Tuning a minibinder against ribosomal silencing factor RsfS

The target was ribosomal silencing factor RsfS from Spirochaetota.

Target sequence: MGGTVSIDIREAAFGCAGMLSEHNGSDTVVLDLRKLSTWTDFFIVTSATSSTHLRGLARHVEEYLGPLGLSPLRRPRIAEDEQWCLLDYGDFVVHIMAAEARAFYELEKLWFEAEVVPVGAQGKPADTQSTAATAATE

Starting binder sequence: SRAERARRLIERAVARLRRAVAEGQFPFILPEMFFIDFVSYRSGVPLTAEQRAELREILEEARGMLRENVAATGDAPDRFAVRQIEEFLRELQ

Predicted structure:
Amino acid sequence: MGGTVSIDIREAAFGCAGMLSEHNGSDTVVLDLRKLSTWTDFFIVTSATSSTHLRGLARHVEEYLGPLGLSPLRRPRIAEDEQWCLLDYGDFVVHIMAAEARAFYELEKLWFEAEVVPVGAQGKPADTQSTAATAATE
Amino acid sequence: SRAERARRLIERAVARLRRAVAEGQFPFILPEMFFIDFVSYRSGVPLTAEQRAELREILEEARGMLRENVAATGDAPDRFAVRQIEEFLRELQ
Repeated sequence: MGGTVSIDIREAAFGCAGMLSEHNGSDTVVLDLRKLSTWTDFFIVTSATSSTHLRGLARHVEEYLGPLGLSPLRRPRIAEDEQWCLLDYGDFVVHIMAAEARAFYELEKLWFEAEVVPVGAQGKPADTQSTAATAATE
Repeated sequence: SRAERARRLIERAVARLRRAVAEGQFPFILPEMFFIDFVSYRSGVPLTAEQRAELREILEEARGMLRENVAATGDAPDRFAVRQIEEFLRELQ
């Protein structure tokens, strides 16, 4: 993995999240785990509308991150009726979940202390240190 | 160290998983199971023999409970969870 030491992992994670939003992954968020003494820095979480959409999003993640020199540490087997695909890139992990599974499983509650950063289709990350965004939820 | 952090994370996750199963907190079972597998794989810190036996016991109980839900409702998340638990149990052998 030489020659790409200039890659900002945060920017790659937020860019990937934005790409997922652009491809109709819904409720896409980045969980910032850096202060929670976990094994990875970020979770990217998005909802898919179908198993076919989920598999398409997984392919888009690989197409987005591959040119940046990032490959998953272990390729998951994605079943035809997959409900939850986990793509582990080391410094961040991408969770692509069927909406039904995301509503049922409480992944985000397990990490409730993480800062949650919604990410829109333009790929611009909302800075998790922005108090204006947090205050606007009054 | 990274290894000590991984062991601590695994121990806490196993404890949370045991509690989730004992209290019937089905939504947390699969996330905790995946987290345990993820940390062990990423860190290179293998599950101890004691942890493998404990996880087997916990997950066999969870599978039984989830199979009852599948028989009653057939919900897709429960069917998915049963299959994932069966795969993980196979890996614990």

All structures and binding outcomes described here were predicted by computation, and none was measured in an experiment.

The first variant carried F35E, in the binder's second helix, where Phe35 had rested against the target's Trp111. Predicted binding improved, and this became the working design. Glu35 still touched Trp111, while binder Phe34 gained contact with target Leu86, and binder Phe38 and Val39 with target Trp39. Removing a bulky ring may have let the helix settle more closely.

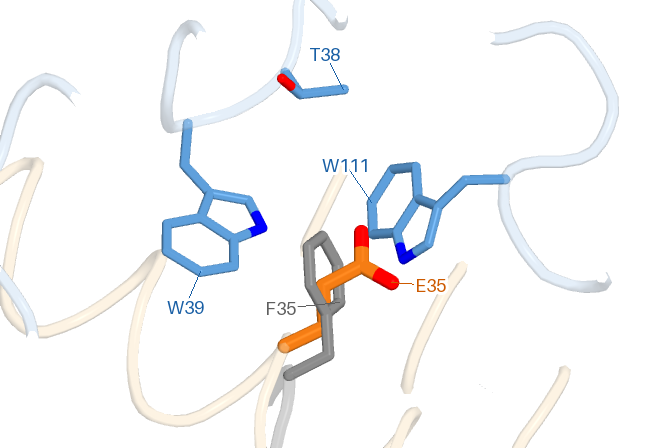
F35E beside target Thr38, Trp39 and Trp111, with the old side chain gray, the new one orange and target residues blue. Only one of the repeated predictions is pictured each time, with dashes for its possible hydrogen bonds; the text goes by what most predictions agree on, which may be fewer bonds.

L30V+F34L changed two residues of the same helix. Leu30 had touched the target's Trp84 and Tyr105, and Phe34 its Arg77, Trp84 and Leu86. The pair was predicted to be severely damaging, and no reliable complex emerged. Smaller side chains probably covered Trp84 poorly, though neither swap could be blamed individually.

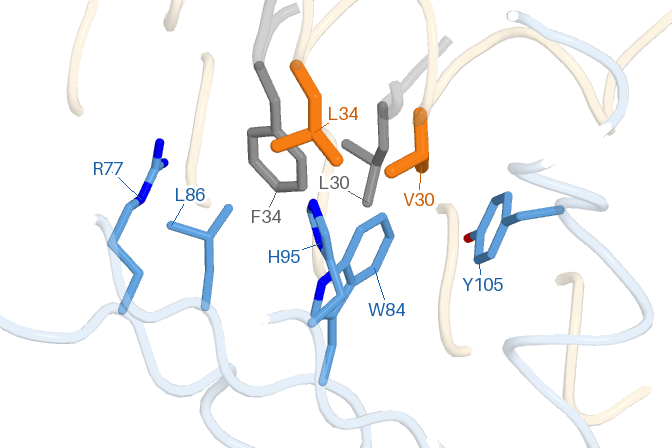
L30V+F34L with target Arg77, Trp84, Leu86, His95 and Tyr105.

In L30Y+Y41Q, binder Leu30 grew into an aromatic residue, while glutamine replaced Tyr41, which had lain against target Arg74 and hydrogen-bonded to the backbone of target Leu73. Predicted binding was greatly reduced. The binder could not be placed with confidence, leaving both crowding at position 30 and loss of the ring at 41 as possible causes.

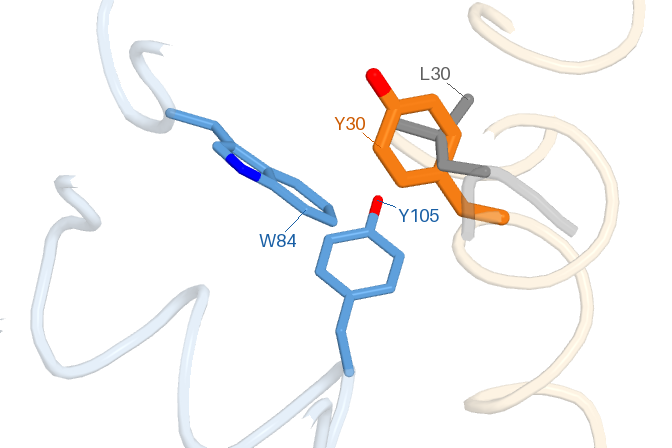
L30Y beside the target's Trp84 and Tyr105.

R79E reversed a charge in the binder's fourth helix, where Arg79 had only grazed target Asp81. The swap was predicted to be highly damaging and gave no trustworthy binding arrangement. Losing a positive charge near an acidic target loop may have mattered, but so faint a contact did not explain the size of the effect.

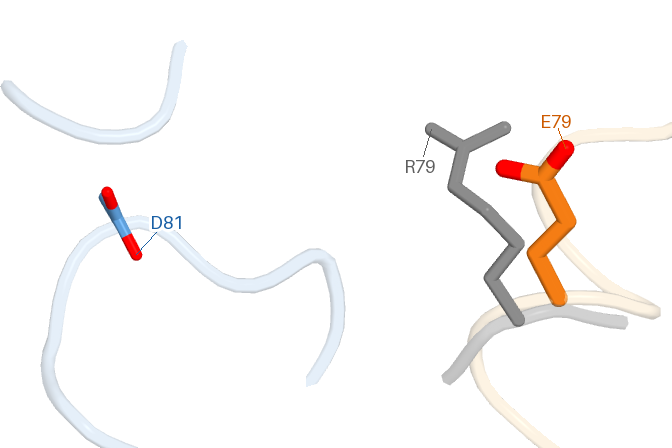
R79E and the target's Asp81.

The next variant was E35W+R42V. Binder Glu35 had touched target Trp111. Binder Arg42 had nestled against target Trp39 and Gly90, hydrogen-bonded to both backbones and formed a salt bridge with target Asp88. Predicted binding was sharply reduced, with no dependable complex to inspect. Valine could supply none of arginine's polar bonds, a plausible cause, although the bulk of tryptophan might have contributed.

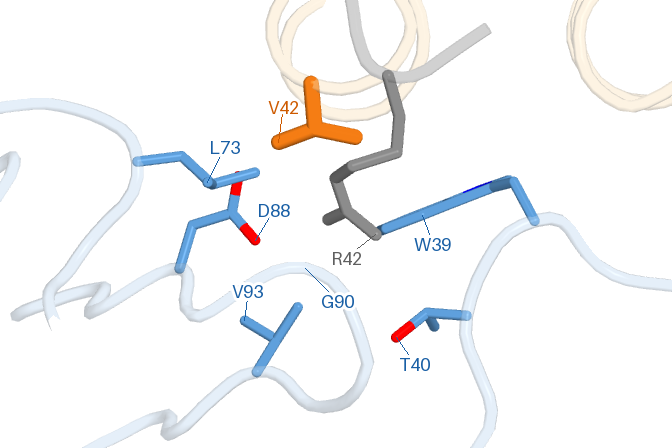
R42V among target residues including Trp39, Asp88 and Gly90.

F26R put arginine into the second helix in place of a ring that had just brushed target Phe104 and Tyr105. Predicted binding was essentially unchanged, and the swap was not kept. Arg26 lay against target Phe104, and binder Pro27 shifted from target Glu106 to that same ring. Binder Phe80 reached target Ile78, but binder Asp75 approached the like-charged target Glu100. These gains and costs may have cancelled.

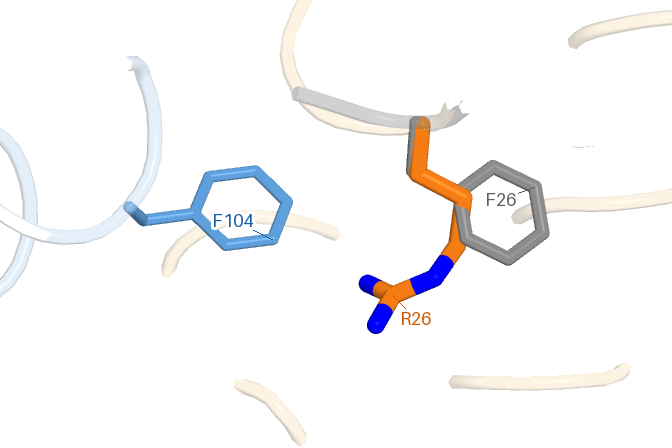
F26R next to the target's Phe104.

P31F replaced a second-helix proline that had sat against target Trp84 and Leu110. This was predicted to be very damaging, and the binder found no convincing position. The compact proline probably occupied a space too tight for a phenyl ring, and it may also have shaped the helix locally.

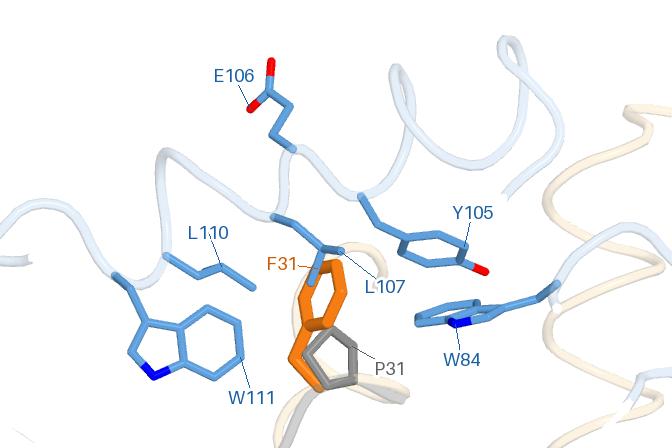
P31F among target residues including Trp84, Leu107 and Leu110.

F34W+F38S enlarged one binder ring and removed another. Phe34 had contacted the target's Arg77, Trp84 and Leu86, and Phe38 its Trp39 and Val93. Predicted binding was reduced. Trp34 no longer reached Trp84, and Ser38 kept only Trp39. Contacts with target Glu106 and Trp111 also disappeared, as did the hydrogen bond to target Leu73, suggesting that the two swaps together had shifted the helix.

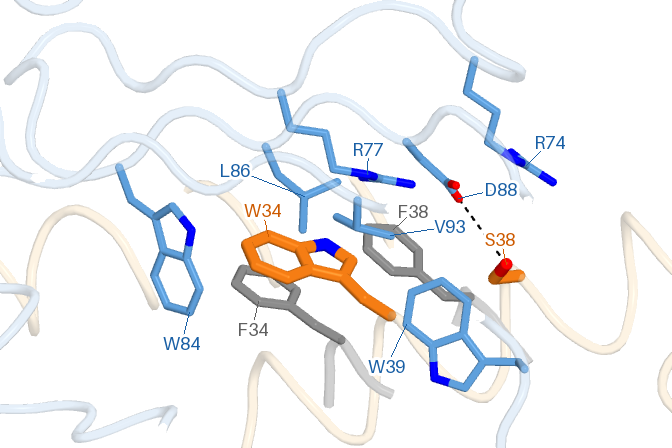
F34W+F38S with target residues including Trp39, Arg77, Trp84, Leu86 and Val93.

With R79N, the binder arginine at the fringe of target Asp81 became a short, neutral amide. Predicted binding was greatly reduced, and the complex could not be modelled reliably. Since asparagine carries no charge, repulsion alone could not account for both swaps here. Something about arginine itself, perhaps its positive charge or a role in the binder's fold, seemed to matter.

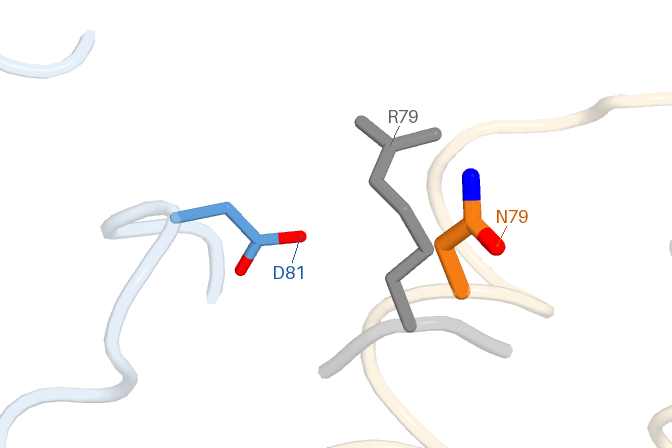
R79N and the target's Asp81.

F80W enlarged a fourth-helix ring that had fitted among target Ala79, Gln83, Trp84 and Tyr105. The swap was predicted to be severely damaging. No credible bound structure resulted, possibly because a site with so many neighbours had no room for an indole. Even an exchange between aromatic residues can be a large change in shape.

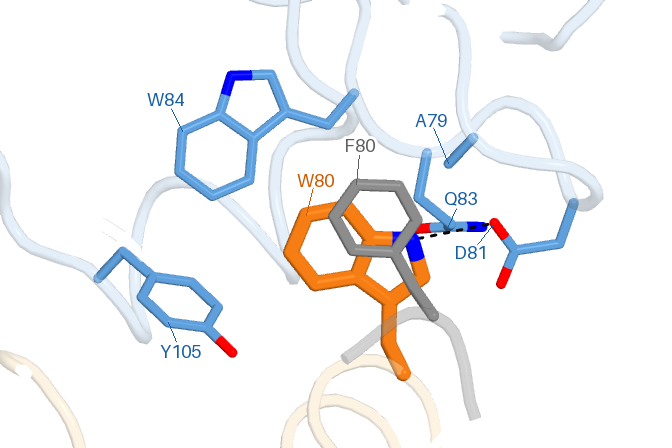
F80W with target Ala79, Asp81, Gln83, Trp84 and Tyr105.

R42Y changed only binder Arg42, the partner of target Asp88 and of the target backbone at Trp39 and Gly90. Predicted binding was heavily reduced, and the binder's placement became uncertain. Tyrosine, like the earlier valine, lacked the charged guanidinium group, so the site probably needed its charge and hydrogen bonds more than mere bulk.

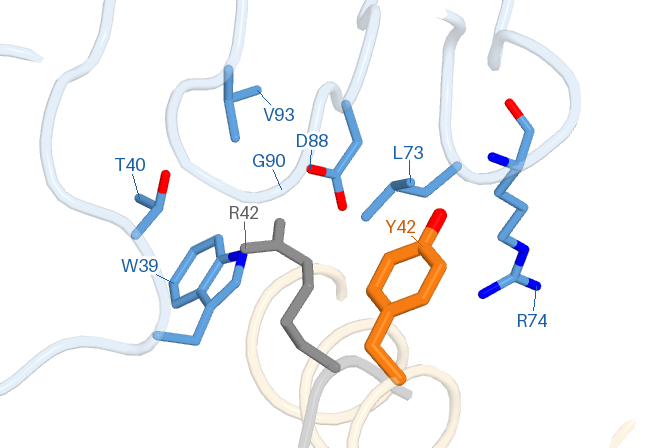
R42Y among target residues including Trp39, Asp88 and Gly90.

F38Q+L66F involved two binder helices. Phe38 in the second had touched target Trp39 and Val93, whereas Leu66 in the third had made no lasting contact. The combination was predicted to be advantageous and joined F35E in the working design. Gln38 lay against target Trp39 and Leu86 and hydrogen-bonded to target Asp88, while Phe66 reached target Phe104. The new polar bond, the new aromatic contact or both could have been responsible.

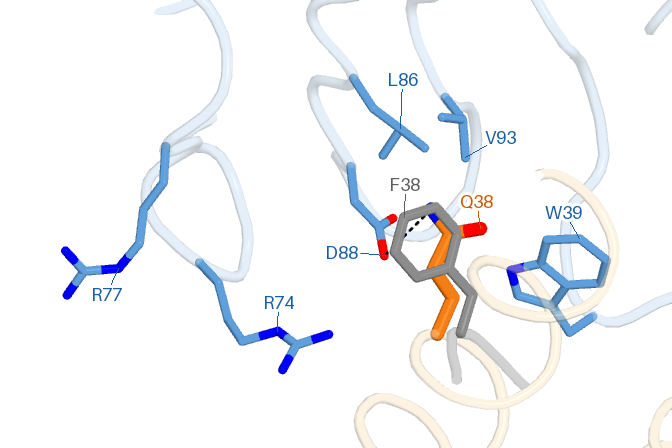
F38Q with target residues including Trp39, Leu86, Asp88 and Val93.

A81W introduced a large ring in the fourth helix, where Ala81 had made only glancing contact with target Tyr105. Predicted binding was drastically reduced, and no well-defined complex remained. Tryptophan may have collided with the target or disturbed the packing of the binder's own helices.

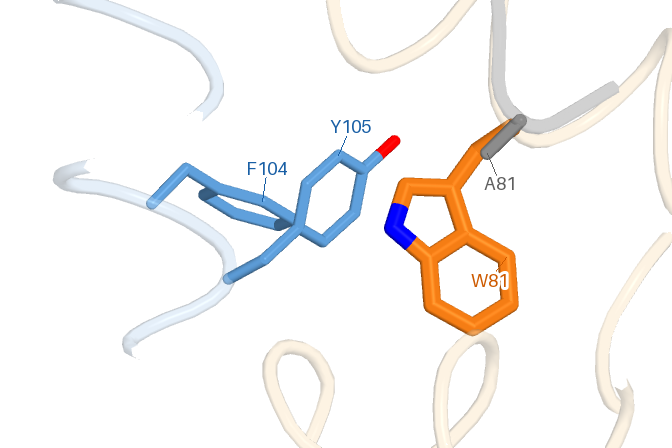
A81W beside the target's Phe104 and Tyr105.

Y41N+R83A shortened two binder side chains. Tyr41 had touched target Leu73 and Arg74 and bonded to the Leu73 backbone, and Arg83 had formed a salt bridge with target Asp81. This variant was predicted to be strongly damaging. Neither replacement held a stable contact, and binder Gln38 lost touch with target Trp39. Releasing both attachments probably explained the result, though their shares could not be separated.

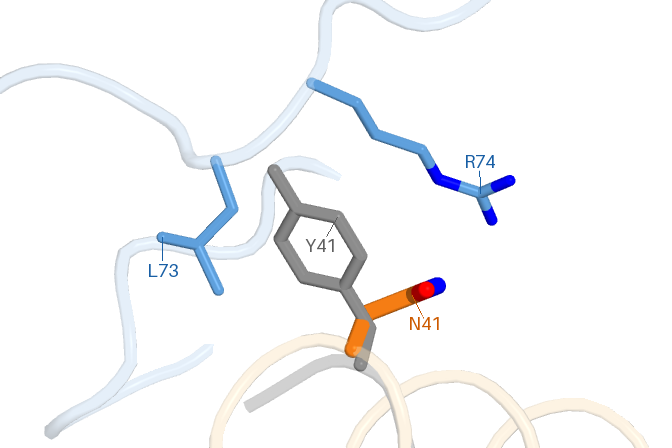
Y41N beside the target's Leu73 and Arg74.

E32L exchanged a second-helix glutamate that had leaned on target Leu110. Predicted binding improved, so the swap was carried into the working design. Leu32 touched the same residue, and no new contact appeared. The likely benefit was a better chemical match, with a nonpolar side chain replacing a carboxylate beside a hydrophobic neighbour.

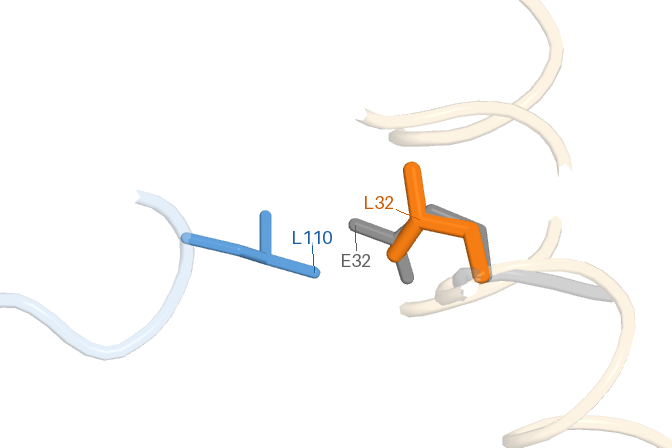
E32L and the target's Leu110.

Y41T+P77M altered binder Tyr41, still against target Leu73 and Arg74, and binder Pro77, which had touched target Glu100, Phe104 and Tyr105 and hydrogen-bonded through its backbone to Tyr105. The pair was predicted to be damaging. Thr41 bonded to Arg74, and Met77 kept the backbone bond and reached target Gln83 and Ala101. However, binder Pro31 lost target Leu110, binder Phe66 lost target Phe104, and binder Gln38 switched its hydrogen bond from target Asp88 to Trp39. The new contacts apparently did not repay the wider disturbance.

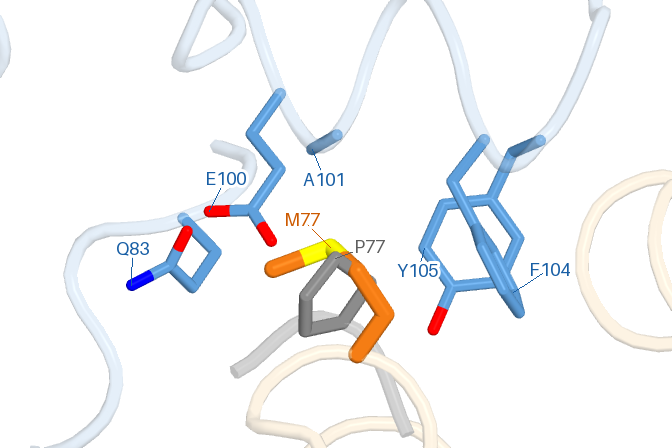
P77M with target Gln83, Glu100, Ala101, Phe104 and Tyr105.

L30Y was then tried alone, at a leucine that touched target Tyr105 in the working design. Predicted binding was greatly reduced. Tyr30 contacted target Trp84 and Tyr105 and hydrogen-bonded to target Arg77, and other contacts formed elsewhere. Yet binder Arg42 lost a salt bridge to target Asp91, and binder Tyr41 and Phe66 stopped packing against target Leu73 and Phe104, respectively. The larger ring may have levered the binder out of its favored position.

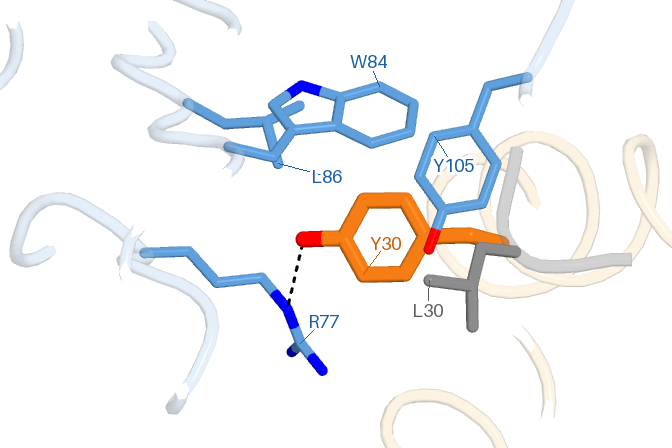
L30Y with target Arg77, Trp84, Leu86 and Tyr105.

Y41R replaced the binder tyrosine that had bonded to the target's Leu73 backbone and rested on its Leu73 and Arg74. The swap was predicted to be damaging. Arg41 still touched Arg74, bringing two positive charges together, and no longer engaged Leu73. Repulsion probably contributed, although every variant lacking this tyrosine had fared worse, suggesting that its own contacts mattered too.

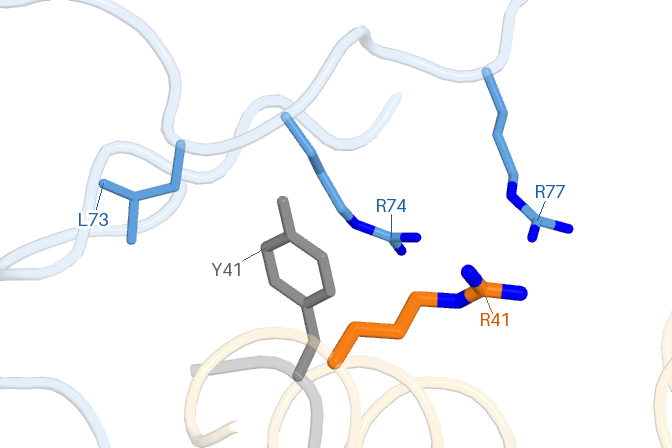
Y41R beside target Leu73, Arg74 and Arg77.

A76Y enlarged a fourth-helix alanine that had sat against target Gln83. Predicted binding was sharply reduced. Tyr76 kept that contact, but binder Phe80 lost it. Farther away, target Trp39 traded binder Glu35 for binder Arg2 and Ala6, hinting that the added bulk had tilted the whole binder.

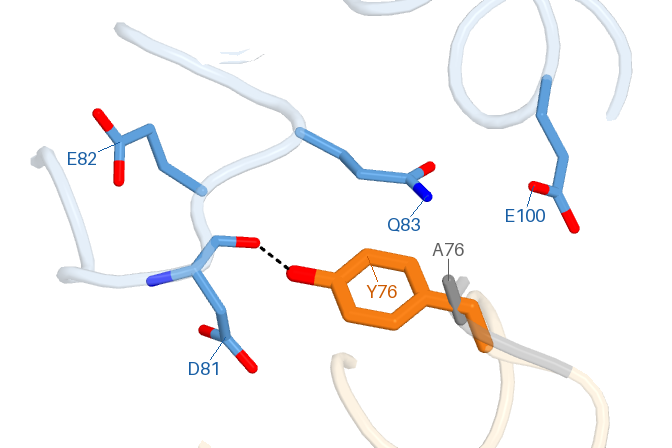
A76Y with target Asp81, Glu82, Gln83 and Glu100.

The best design overall carried E32L+F35E+F38Q+L66F, and its predicted binding was greatly improved over the start, with a confidently modelled interface.

Final binder sequence: SRAERARRLIERAVARLRRAVAEGQFPFILPLMFEIDQVSYRSGVPLTAEQRAELREILEEARGMFRENVAATGDAPDRFAVRQIEEFLRELQ

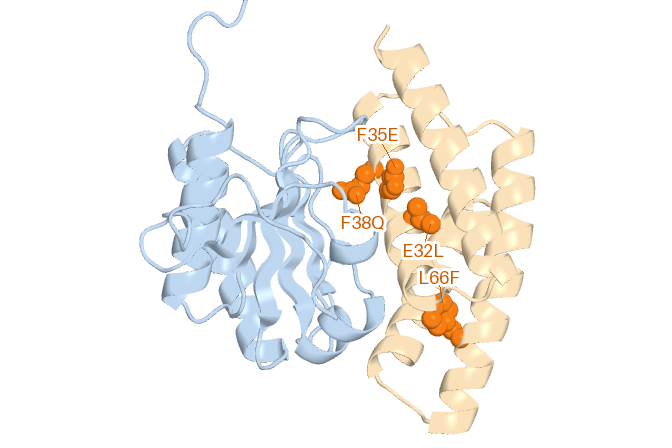
The final complex, with the target pale blue, the binder pale orange and side chains that differ from the start as orange spheres.

The predictions favored a binder whose second helix laid closely fitted nonpolar side chains on the target: Leu30 on target Tyr105, compact Pro31 against target Trp84 and Leu110, Leu32 on that same leucine, and Phe34 on target Trp84 and Leu86. Farther along, they favored polar groups. Glu35 lay beside target Trp39 and Trp111, Tyr41 and Arg42 bonded to the target backbone, and Asp37, never varied, paired with target Arg74. Gln38, bonded to target Asp88, and Phe66, on target Phe104, were favored as a pair.

In the binder's fourth helix, the predictions favored keeping alanine at 76 and 81, arginine at 79 and phenylalanine at 80, with less direct support for Pro77 and Arg83. They argued against larger rings at binder positions 30, 31, 76, 80 and 81, against giving up Arg42 or Arg79, and against a positive charge at position 41 beside target Arg74. Extra contacts were not favored when they came at the expense of the existing fit.